Fitting a nanobody to a galectin surface

How do you cover a protein surface that is both greasy and charged? The site here is a stretch of β-strands and adjoining loops on a galectin, a sugar-binding protein, from a laurasiatherian mammal. Its valines, leucine, isoleucine and phenylalanine lie among acidic and basic side chains, so a binder has to bury the nonpolar groups without leaving the charged ones stranded. All structures and binding outcomes below are computed, not measured.

The target sequence: MLSAWGRPTCVSRPRPWFPRTPDSPPLNLQNVPHKMSLPEGIRVGTVMRIRGVVPEKAGRFYVNLLCGEGPGGEAALHFNPRLDESTVVFNSLEQGTWGREERGSGIPFQHGQPFDVLLIATEEGFKAVVGDSEYHHFRYRIPPARVRLLEVGGDLQLQSVKIF

The starting nanobody: EVQLVESGGGLVQPGGSLRLSCTASGMSLDDAIIGWYRQAPGNQRELAATILLSEFTNYADSVKGRFTISRDKNTVYLQMNSLKPEDTAVYYCHLKDLSADDPDEGYWGQGTQVTVSS

Folding the sequences together gives this model.
């Protein structure tokens, strides 16, 4: 039984309305990683847009492109802005083992500031665009077609995640 | 209101070239994936080419090396070289707004006919 998710602690839940516009809360209000299913994986031309705000005292946040959940799970991409190290770390996770870290030049995120990230699936790899500038190109180590889940967590105020 | 106006279609001999253009109004292309889909008679509409941020291009395998997509401000161009009879189709400009709430929604032009006659 999933006790945390089987019965929310709040007894008053608003429900009596007809959907015409999204009324979901801001993505980060639940203090859990935001997860989005990608049942058909990622194809060349897929654009993942992540927008949010870096908190004043943020250490790190991440976007994971996962092949599934569970022990021995794999990540085609771990995208990890590290304000505490002034860089962004890119890696893969293969059968429980981190691959070789790749680090971009500088840190295109600032405490207290909004950000707009595109992760673009190209023929050769994921290109990370922050603002209007390409930051890093991470060549594929795991086929993007195997990705099944996008996960965002860590020290961020997430505003939106959209797949195009 | 977003509007897309296509031009440049016509009749061309096999091996010839055409250049399509699509001018967008009502929004900036800086927040859009824009490009061309095509539909031959009796077939489903299929991707030909798209462009994002004047740089990130995506082509159908059937047109790679022959078609080139490019952008200048709010106009997108499709240069079609080495045209073949199987390229005969109605070509539709398509815009997908990256700021939209529904990522599957987009805007379509009215289409322009390309005919490669034998």
């Amino acid at each position: 039984m999933l006790s945390a998710w089987g019965r929310p602690t709040c007894v008053s839940r608003p429900r009596p309305w007809f959907p015409r516009t999204p009324d979901s809360p801001p993505l980060n209000l639940q203090n859990v990683p935001h997860k989005m299913s990608l049942p058909e994986g990622i194809r060349v031309g897929t654009v993942m847009r992540i927008r949010g705000v870096v908190p004043e005292k943020a250490g790190r946040f991440y976007v994971n492109l996962l092949c599934g959940e569970g022990p021995g799970g794999e990540a085609a991409l771990h995208f990890n802005p590290r304000l505490d190290e002034s860089t962004v770390v890119f890696n893969s996770l293969e059968q429980g083992t981190w691959g070789r870290e790749e680090r971009g030049s500088g840190i295109p995120f600032q405490h207290g500031q909004p950000f707009d990230v595109l992760l673009i699936a190209t023929e050769e790899g994921f290109k990370a665009v922050v603002g209007d500038s390409e930051y890093h190109h991470f060549r594929y180590r795991i086929p993007p077609a195997r990705v099944r889940l996008l996960e965002v967590g860590g020290d961020l105020q997430l505003q939106s995640v959209k797949i195009f | 209101e977003v509007q897309l106006v296509e031009s440049g279609g016509g009749l061309v001999q096999p091996g010839g070239s055409l250049r399509l253009s699509c001018t967008a109004s009502g929004m900036s292309l800086d927040d859009a994936i824009i490009g061309w889909y095509r539909q031959a008679p009796g077939n489903q509409r299929e991707l030909a080419a798209t462009i994002l941020l004047s740089e990130f291009t995506n082509y159908a395998d059937s047109v790679k090396g022959r078609f080139t997509i490019s952008r200048d401000k709010n106009t997108v161009y499709l240069q079609m070289n080495s045209l073949k009879p199987e390229d005969t189709a109605v070509y539709y400009c398509h815009l997908k707004d990256l700021s939209a709430d529904d990522p599957d929604e987009g805007y379509w032009g009215q289409g322009t006919q390309v005919t490669v006659s034998s």

Residues are numbered sequentially along each chain, without an antibody numbering scheme. In each round, a script makes one or two swaps in the incumbent, the best design so far.

Round 1. D31R replaces Asp31 in the binder's CDR1, which has no stable contact with the target. Predicted affinity after the swap stands above that of the starting design, and the variant becomes the incumbent. The binder shifts, and Arg31 forms salt bridges with target Asp116 and Asp132. Reaching two carboxylates probably outweighs the cost of lying near the target's positive Arg49.

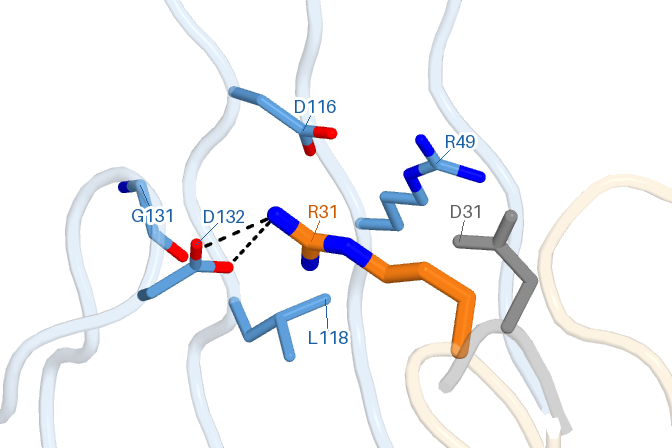
D31R, with the old side chain in gray, the new one in orange, and target residues including Arg49, Asp116 and Asp132 in blue. Dashes in these pictures mark polar contacts in a single prediction; the text counts only contacts that most of the models share.

Round 2. D30N removes the charge from neighboring Asp30, which also has no lasting target contact. The predicted change in binding is a decrease, so the incumbent stays. The variant cannot be placed on the target with confidence, and there is no lost contact at this position to explain why.

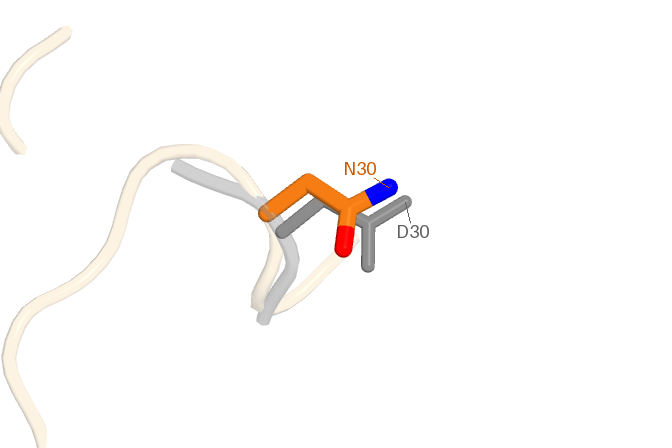
D30N laid onto the earlier design's pose, with no target residue near enough to draw.

Round 3. L53I and F56Q both alter CDR2. Leu53 grazes target Leu118 and Val129, while Phe56 rests on Ile120, Lys127 and Val129. Once the swaps are made, the modelled interaction is severely undermined, and both are dropped. No reliable pose emerges. Glutamine may be a poor substitute for a ring on this largely nonpolar patch, but the reshaped side chain at 53 could matter too.

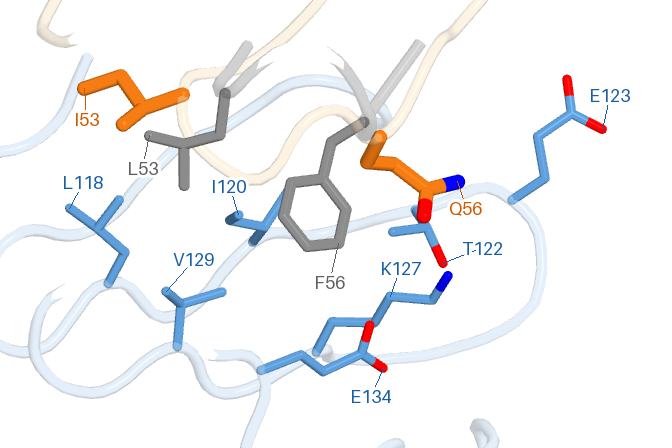
L53I and F56Q laid onto the earlier pose, near target Leu118, Ile120, Lys127 and Val129.

Round 4. S99N lengthens Ser99 in CDR3, which only brushes target Arg49. When it comes to this swap, predicted binding gets better, and Asn99 joins Arg31 in the incumbent. The new amide hydrogen-bonds to Arg49, probably because it reaches a little farther than serine's hydroxyl and offers an acceptor to the guanidinium group.

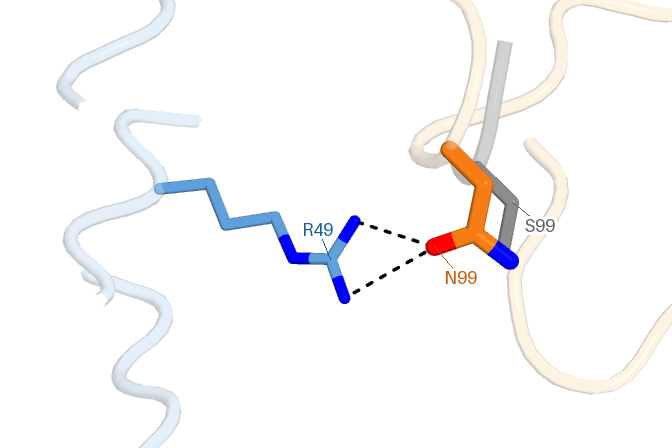
S99N beside target Arg49.

Round 5. L53R puts a charge where Leu53 skims target Leu118 and Val129, and E55Q neutralizes Glu55, which sits near the like-charged target Glu134. With this pair, the binder's predicted hold loosens, and neither swap is kept. Arg53 gains a salt bridge to Asp132 and Gln55 makes no persistent contact, but binder Leu52 loses its packing on target Val47. Tidier electrostatics may not make up for a poorer nonpolar fit.

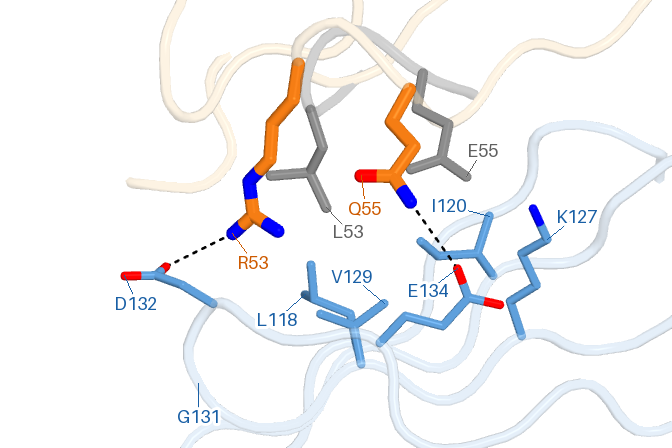
L53R and E55Q, with target residues including Leu118, Val129, Asp132 and Glu134.

Round 6. R31D reverts Arg31, which now lies near target Arg49, pairs with Asp132 and hydrogen-bonds to the Gly131 backbone. L52A trims CDR2's Leu52, which lies against target Val47 and Ile120. Predicted affinity stands below that of the incumbent, which remains in place. The pose shifts, with Asp31 just reaching target Arg13 and Ala52 making no stable contact. Either the lost polar anchor or the lost packing could be responsible.

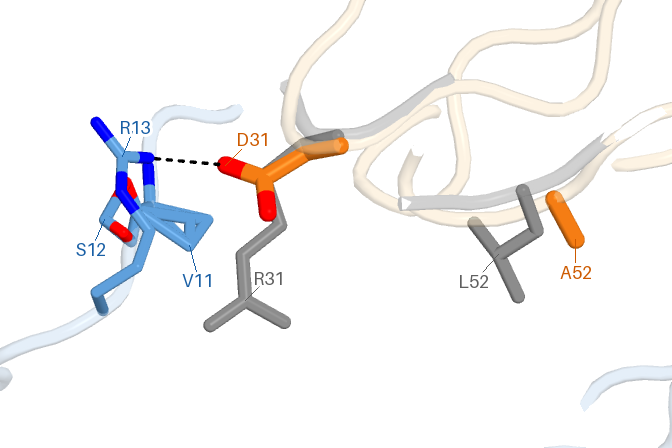
R31D and L52A, with the old binder laid onto the new pose, near target Val11, Ser12 and Arg13.

Round 7. I33F and D101F introduce two aromatic rings. Ile33 in CDR1 sits on target Val47, and Asp101 in CDR3 has a salt bridge with target Lys162. The computed change in binding is a large decrease, and the pair is discarded. The pose is too uncertain to read contacts from. Crowding at Val47 and loss of the charge pair are both plausible causes.

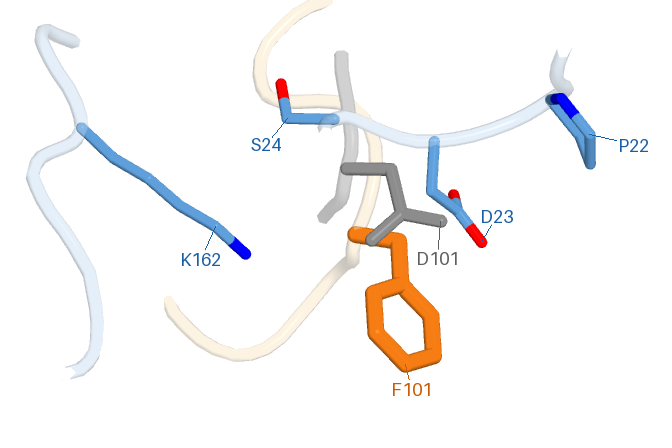
D101F, with target Pro22, Asp23, Ser24 and Lys162.

Round 8. L98W and N99E change adjacent CDR3 residues. Leu98 packs against target Phe164 and hydrogen-bonds through its backbone to Arg49, which Asn99 also binds. Once both are swapped, the predicted interaction is badly weakened, so the incumbent holds. No dependable pose is found. Tryptophan may be too bulky here, or glutamate may fail to reproduce the amide's fit despite its complementary charge.

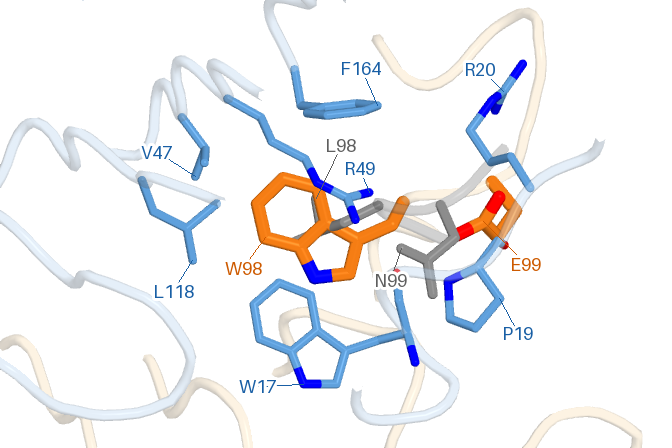
L98W and N99E, with target residues including Val47, Arg49, Leu118 and Phe164.

Round 9. D30N returns, this time with L98M. Asp30 has no regular partner, while Leu98 contacts target Phe164 and, through its backbone, Arg49. For this pair, modelled binding gets better, and both swaps enter the incumbent. Met98 keeps leucine's contacts and also packs against Arg49, while Asn30 lightly touches target Asp132. Elsewhere, binder Arg31 gains packing on Arg49 and Ile33 on Phe164. Flexible methionine may let the surfaces settle together. D30N fared worse alone on an earlier incumbent, but L98M is not tested separately, so the credit belongs to the pair.

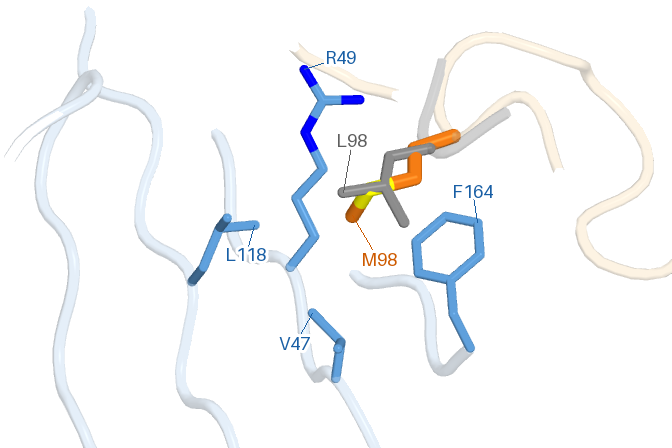
L98M among target Val47, Arg49, Leu118 and Phe164.

Round 10. N30I and D101Q replace two lightly engaged residues: Asn30 at the edge of target Asp132, and Asp101, which now only grazes Lys162. With these swaps, the predicted hold loosens sharply, and both are rejected. The variant has no trustworthy pose. Such faint contacts do not explain so large a drop, though polarity at 30 or charge at 101 may matter.

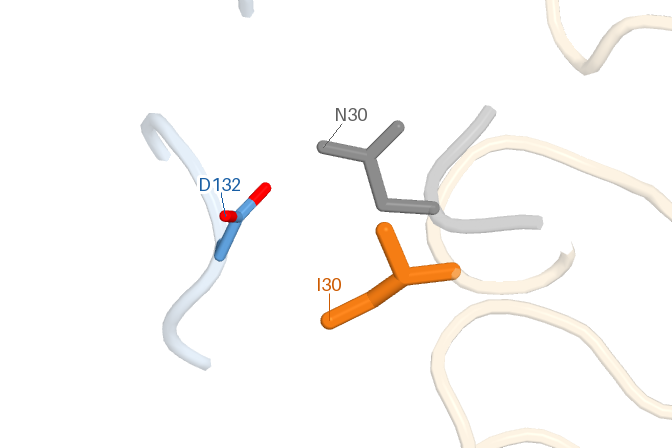
N30I laid onto the earlier pose, beside target Asp132.

Round 11. L53A shortens Leu53, which brushes target Leu118, Val129 and Asp132, while N99D makes an acid of Asn99, the hydrogen-bond partner of target Arg49. Predicted affinity stands far below the incumbent's, and neither is carried forward. Asp99 does form a salt bridge with Arg49, but Ala53 loses contact and binder Arg31 stops packing on Arg49. Binder Phe56 leaves Lys127 and Val129 and picks up Gly45 and Thr122. The new charge pair apparently cannot offset this rearrangement.

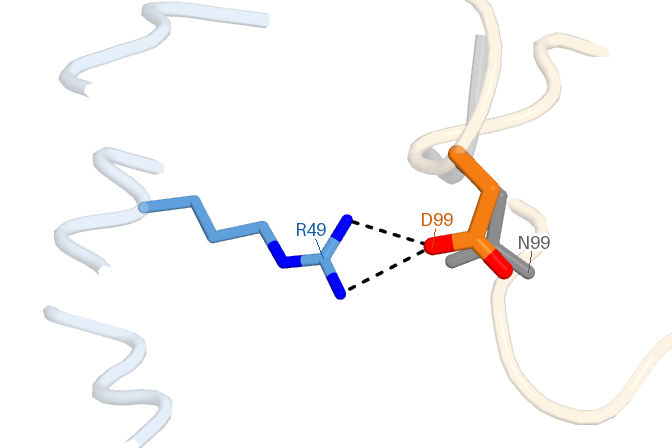
N99D beside target Arg49, with the old binder laid onto the new pose.

Round 12. L53I now comes alone, changing only the branching of the leucine that skims target Leu118, Val129 and Asp132. The predicted change in binding is a steep decrease, so Leu53 stays. Ile53 retains just a light touch on Leu118. The lost contacts seem too small to account for this, and leucine's exact shape may help position CDR2. This swap could also have been enough to cause the drop in round 3.

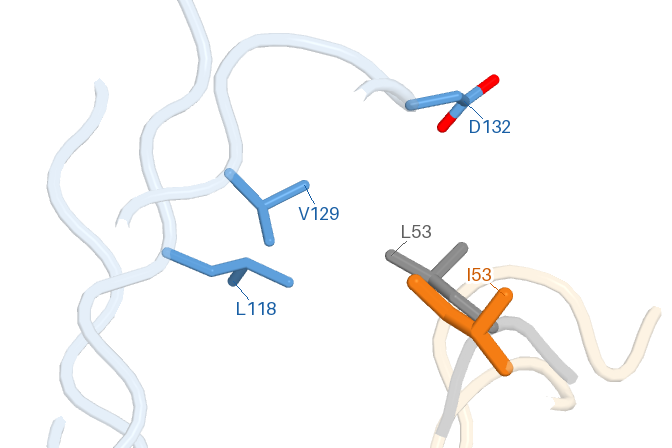
L53I, with target Leu118, Val129 and Asp132.

Round 13. K96H and A100S alter CDR3, where Lys96 lies against target Phe164 and Ala100 makes a backbone hydrogen bond to Lys162. Once they are made, the computed interaction is undermined, and the incumbent is kept. In a shifted pose, His96 packs on target Phe18 and Ser100 scarcely reaches Lys162. Binder Arg31 gains Leu118, but Ile33, Met98 and Pro103 lose packing on Val47, Arg49 and Phe164, respectively. One or both swaps seem to unseat the loop.

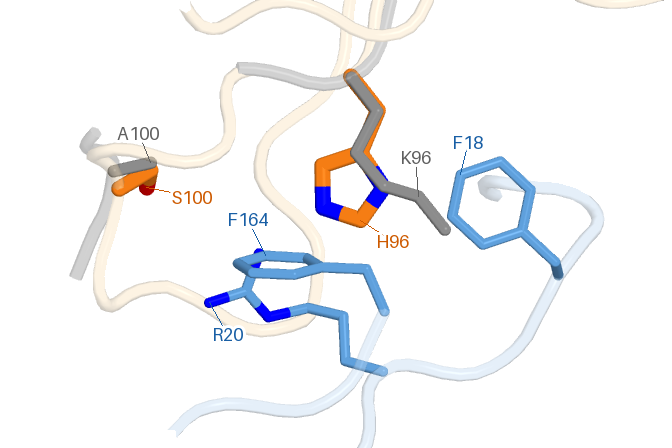
K96H and A100S, with the old binder laid onto the new pose, near target Phe18, Arg20 and Phe164.

Round 14. N58L makes a nonpolar residue of CDR2's Asn58, which nestles against target Gly45. As for this swap, predicted binding gets worse, and Asn58 is retained. Leu58 contacts Val44 instead. Leucine beside valine looks reasonable, but the compact amide may fit better against the backbone that glycine leaves exposed.

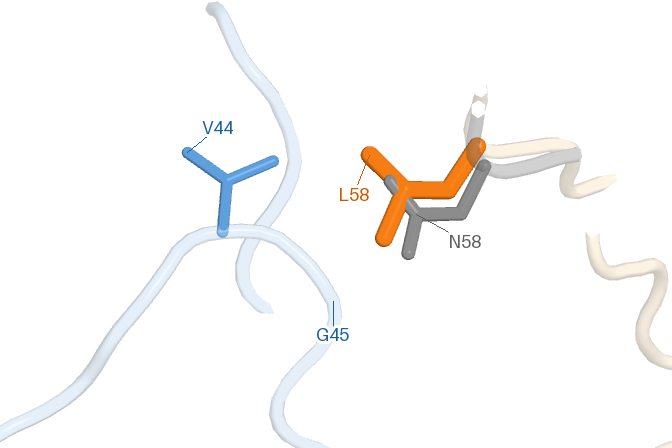
N58L near target Val44 and Gly45, with the old binder laid onto the new pose.

Round 15. D101E adds one methylene to Asp101, which is in marginal contact with target Lys162. With this swap, the predicted hold is essentially unchanged, and the incumbent keeps its place. Glu101 touches Lys162 just as lightly. The position seems to tolerate either acid, with nothing gained from the extra reach.

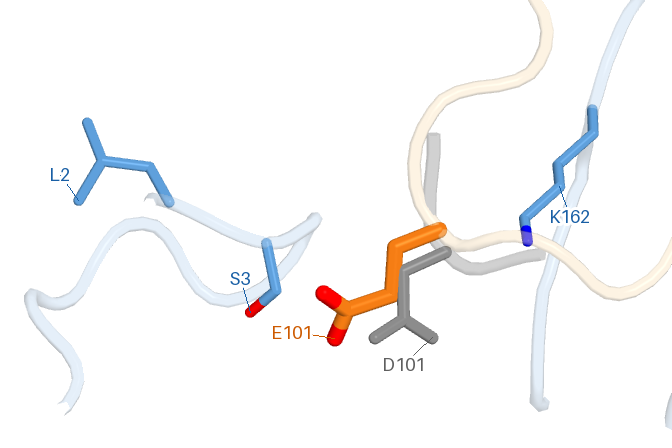
D101E, with the old binder laid onto the new pose, near target Leu2, Ser3 and Lys162.

Round 16. I33Y enlarges Ile33, which packs against target Val47 and Phe164, and L53M replaces Leu53 at the fringe of Leu118, Val129 and Asp132. Modelled affinity stands far below the incumbent's, and both swaps are dropped. Met53 keeps the same faint contacts. Tyr33 keeps Phe164 but gives up Val47, hydrogen-bonding to the Gly45 backbone, while binder Asn58 bonds to the Val44 backbone. Binder Arg31 and Lys96 lose packing on Arg49 and Phe164, respectively. The ring may pry the interface apart, though position 53 is sensitive too.

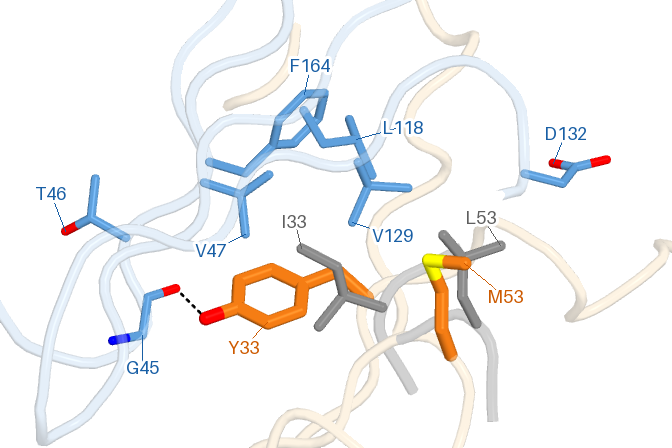
I33Y and L53M, with target residues including Gly45, Val47, Leu118, Val129 and Phe164.

Round 17. F56K substitutes lysine for the ring resting on target Ile120, Lys127 and Val129. The predicted change in binding is a large decrease, so Phe56 remains. The binder adopts a different pose, in which Lys56 has no stable contact. Lysine probably cannot replace the broad nonpolar face, and its charge may be unwelcome near Lys127.

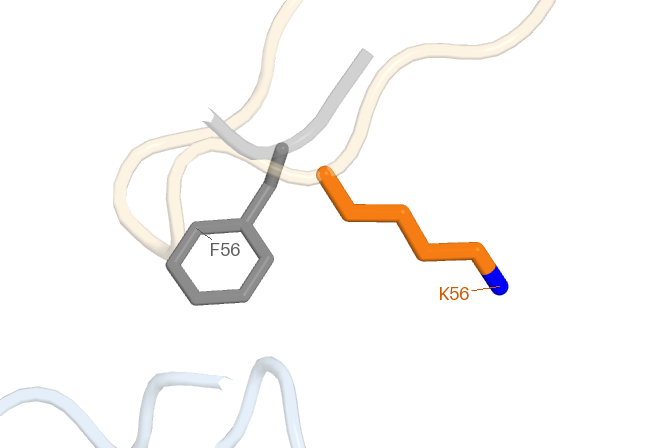
F56K, with the old binder laid onto the new pose and no target residue near enough to draw.

Round 18. N58F puts a ring in place of Asn58, the residue against target Gly45. Once the swap is made, the predicted interaction is greatly weakened, and the incumbent stands. Phe58 packs on Val44, Gly45 and Thr122, but binder Arg31 and Met98 lose their packing on Arg49, and Ile33 loses Val47. Added contact at the edge seems to come at the expense of the center.

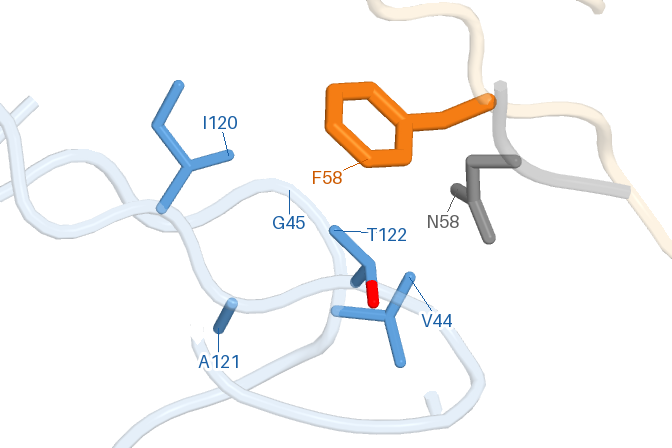
N58F, with target residues including Val44, Gly45 and Thr122.

The best design overall is the one from round 9, carrying D30N, D31R, L98M and S99N. Its predicted binding is far better than that of the start, and its interface is modelled with confidence.

The final sequence: EVQLVESGGGLVQPGGSLRLSCTASGMSLNRAIIGWYRQAPGNQRELAATILLSEFTNYADSVKGRFTISRDKNTVYLQMNSLKPEDTAVYYCHLKDMNADDPDEGYWGQGTQVTVSS

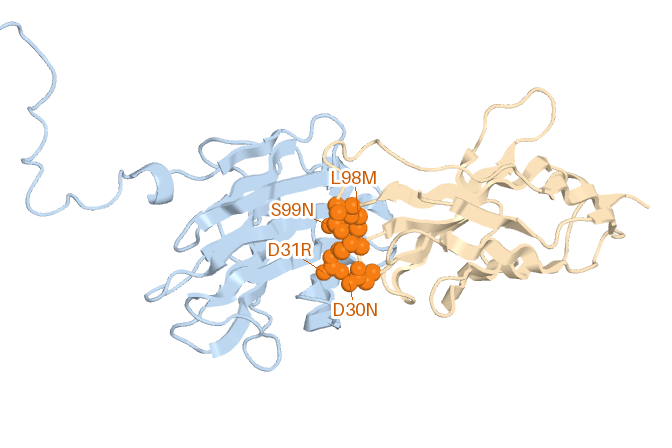
The whole final complex, with the target in pale blue, the binder in pale orange and the side chains that differ from the start as orange spheres.

So what does this galectin want from a binder? Around target Arg49, the predictions favor a long positive side chain at binder position 31 to reach Asp116 and Asp132, a neutral amide at 99, and flexible Met98, here accompanied by Asn30. For the nonpolar surface, they favor aliphatic Ile33 and Leu52 on target Val47, aromatic Phe56 over Ile120, Lys127 and Val129, and Ile33, Lys96, Met98 and Pro103 gathered around Phe164. Backbone hydrogen bonds from binder 98 and 100 to Arg49 and Lys162, and a salt bridge from framework Lys64 to target Glu123, complete the fit.

The predictions also favor keeping Leu53 despite its light contacts, a compact polar residue at 58, and either acid at 101. They argue against a polar or charged residue at 56 and, less firmly because those swaps come in pairs, against rings at 33 or 98 and acids at 99. Above all, they disfavor winning a new salt bridge or edge contact at the cost of the packing around target Val47, Arg49 and Phe164.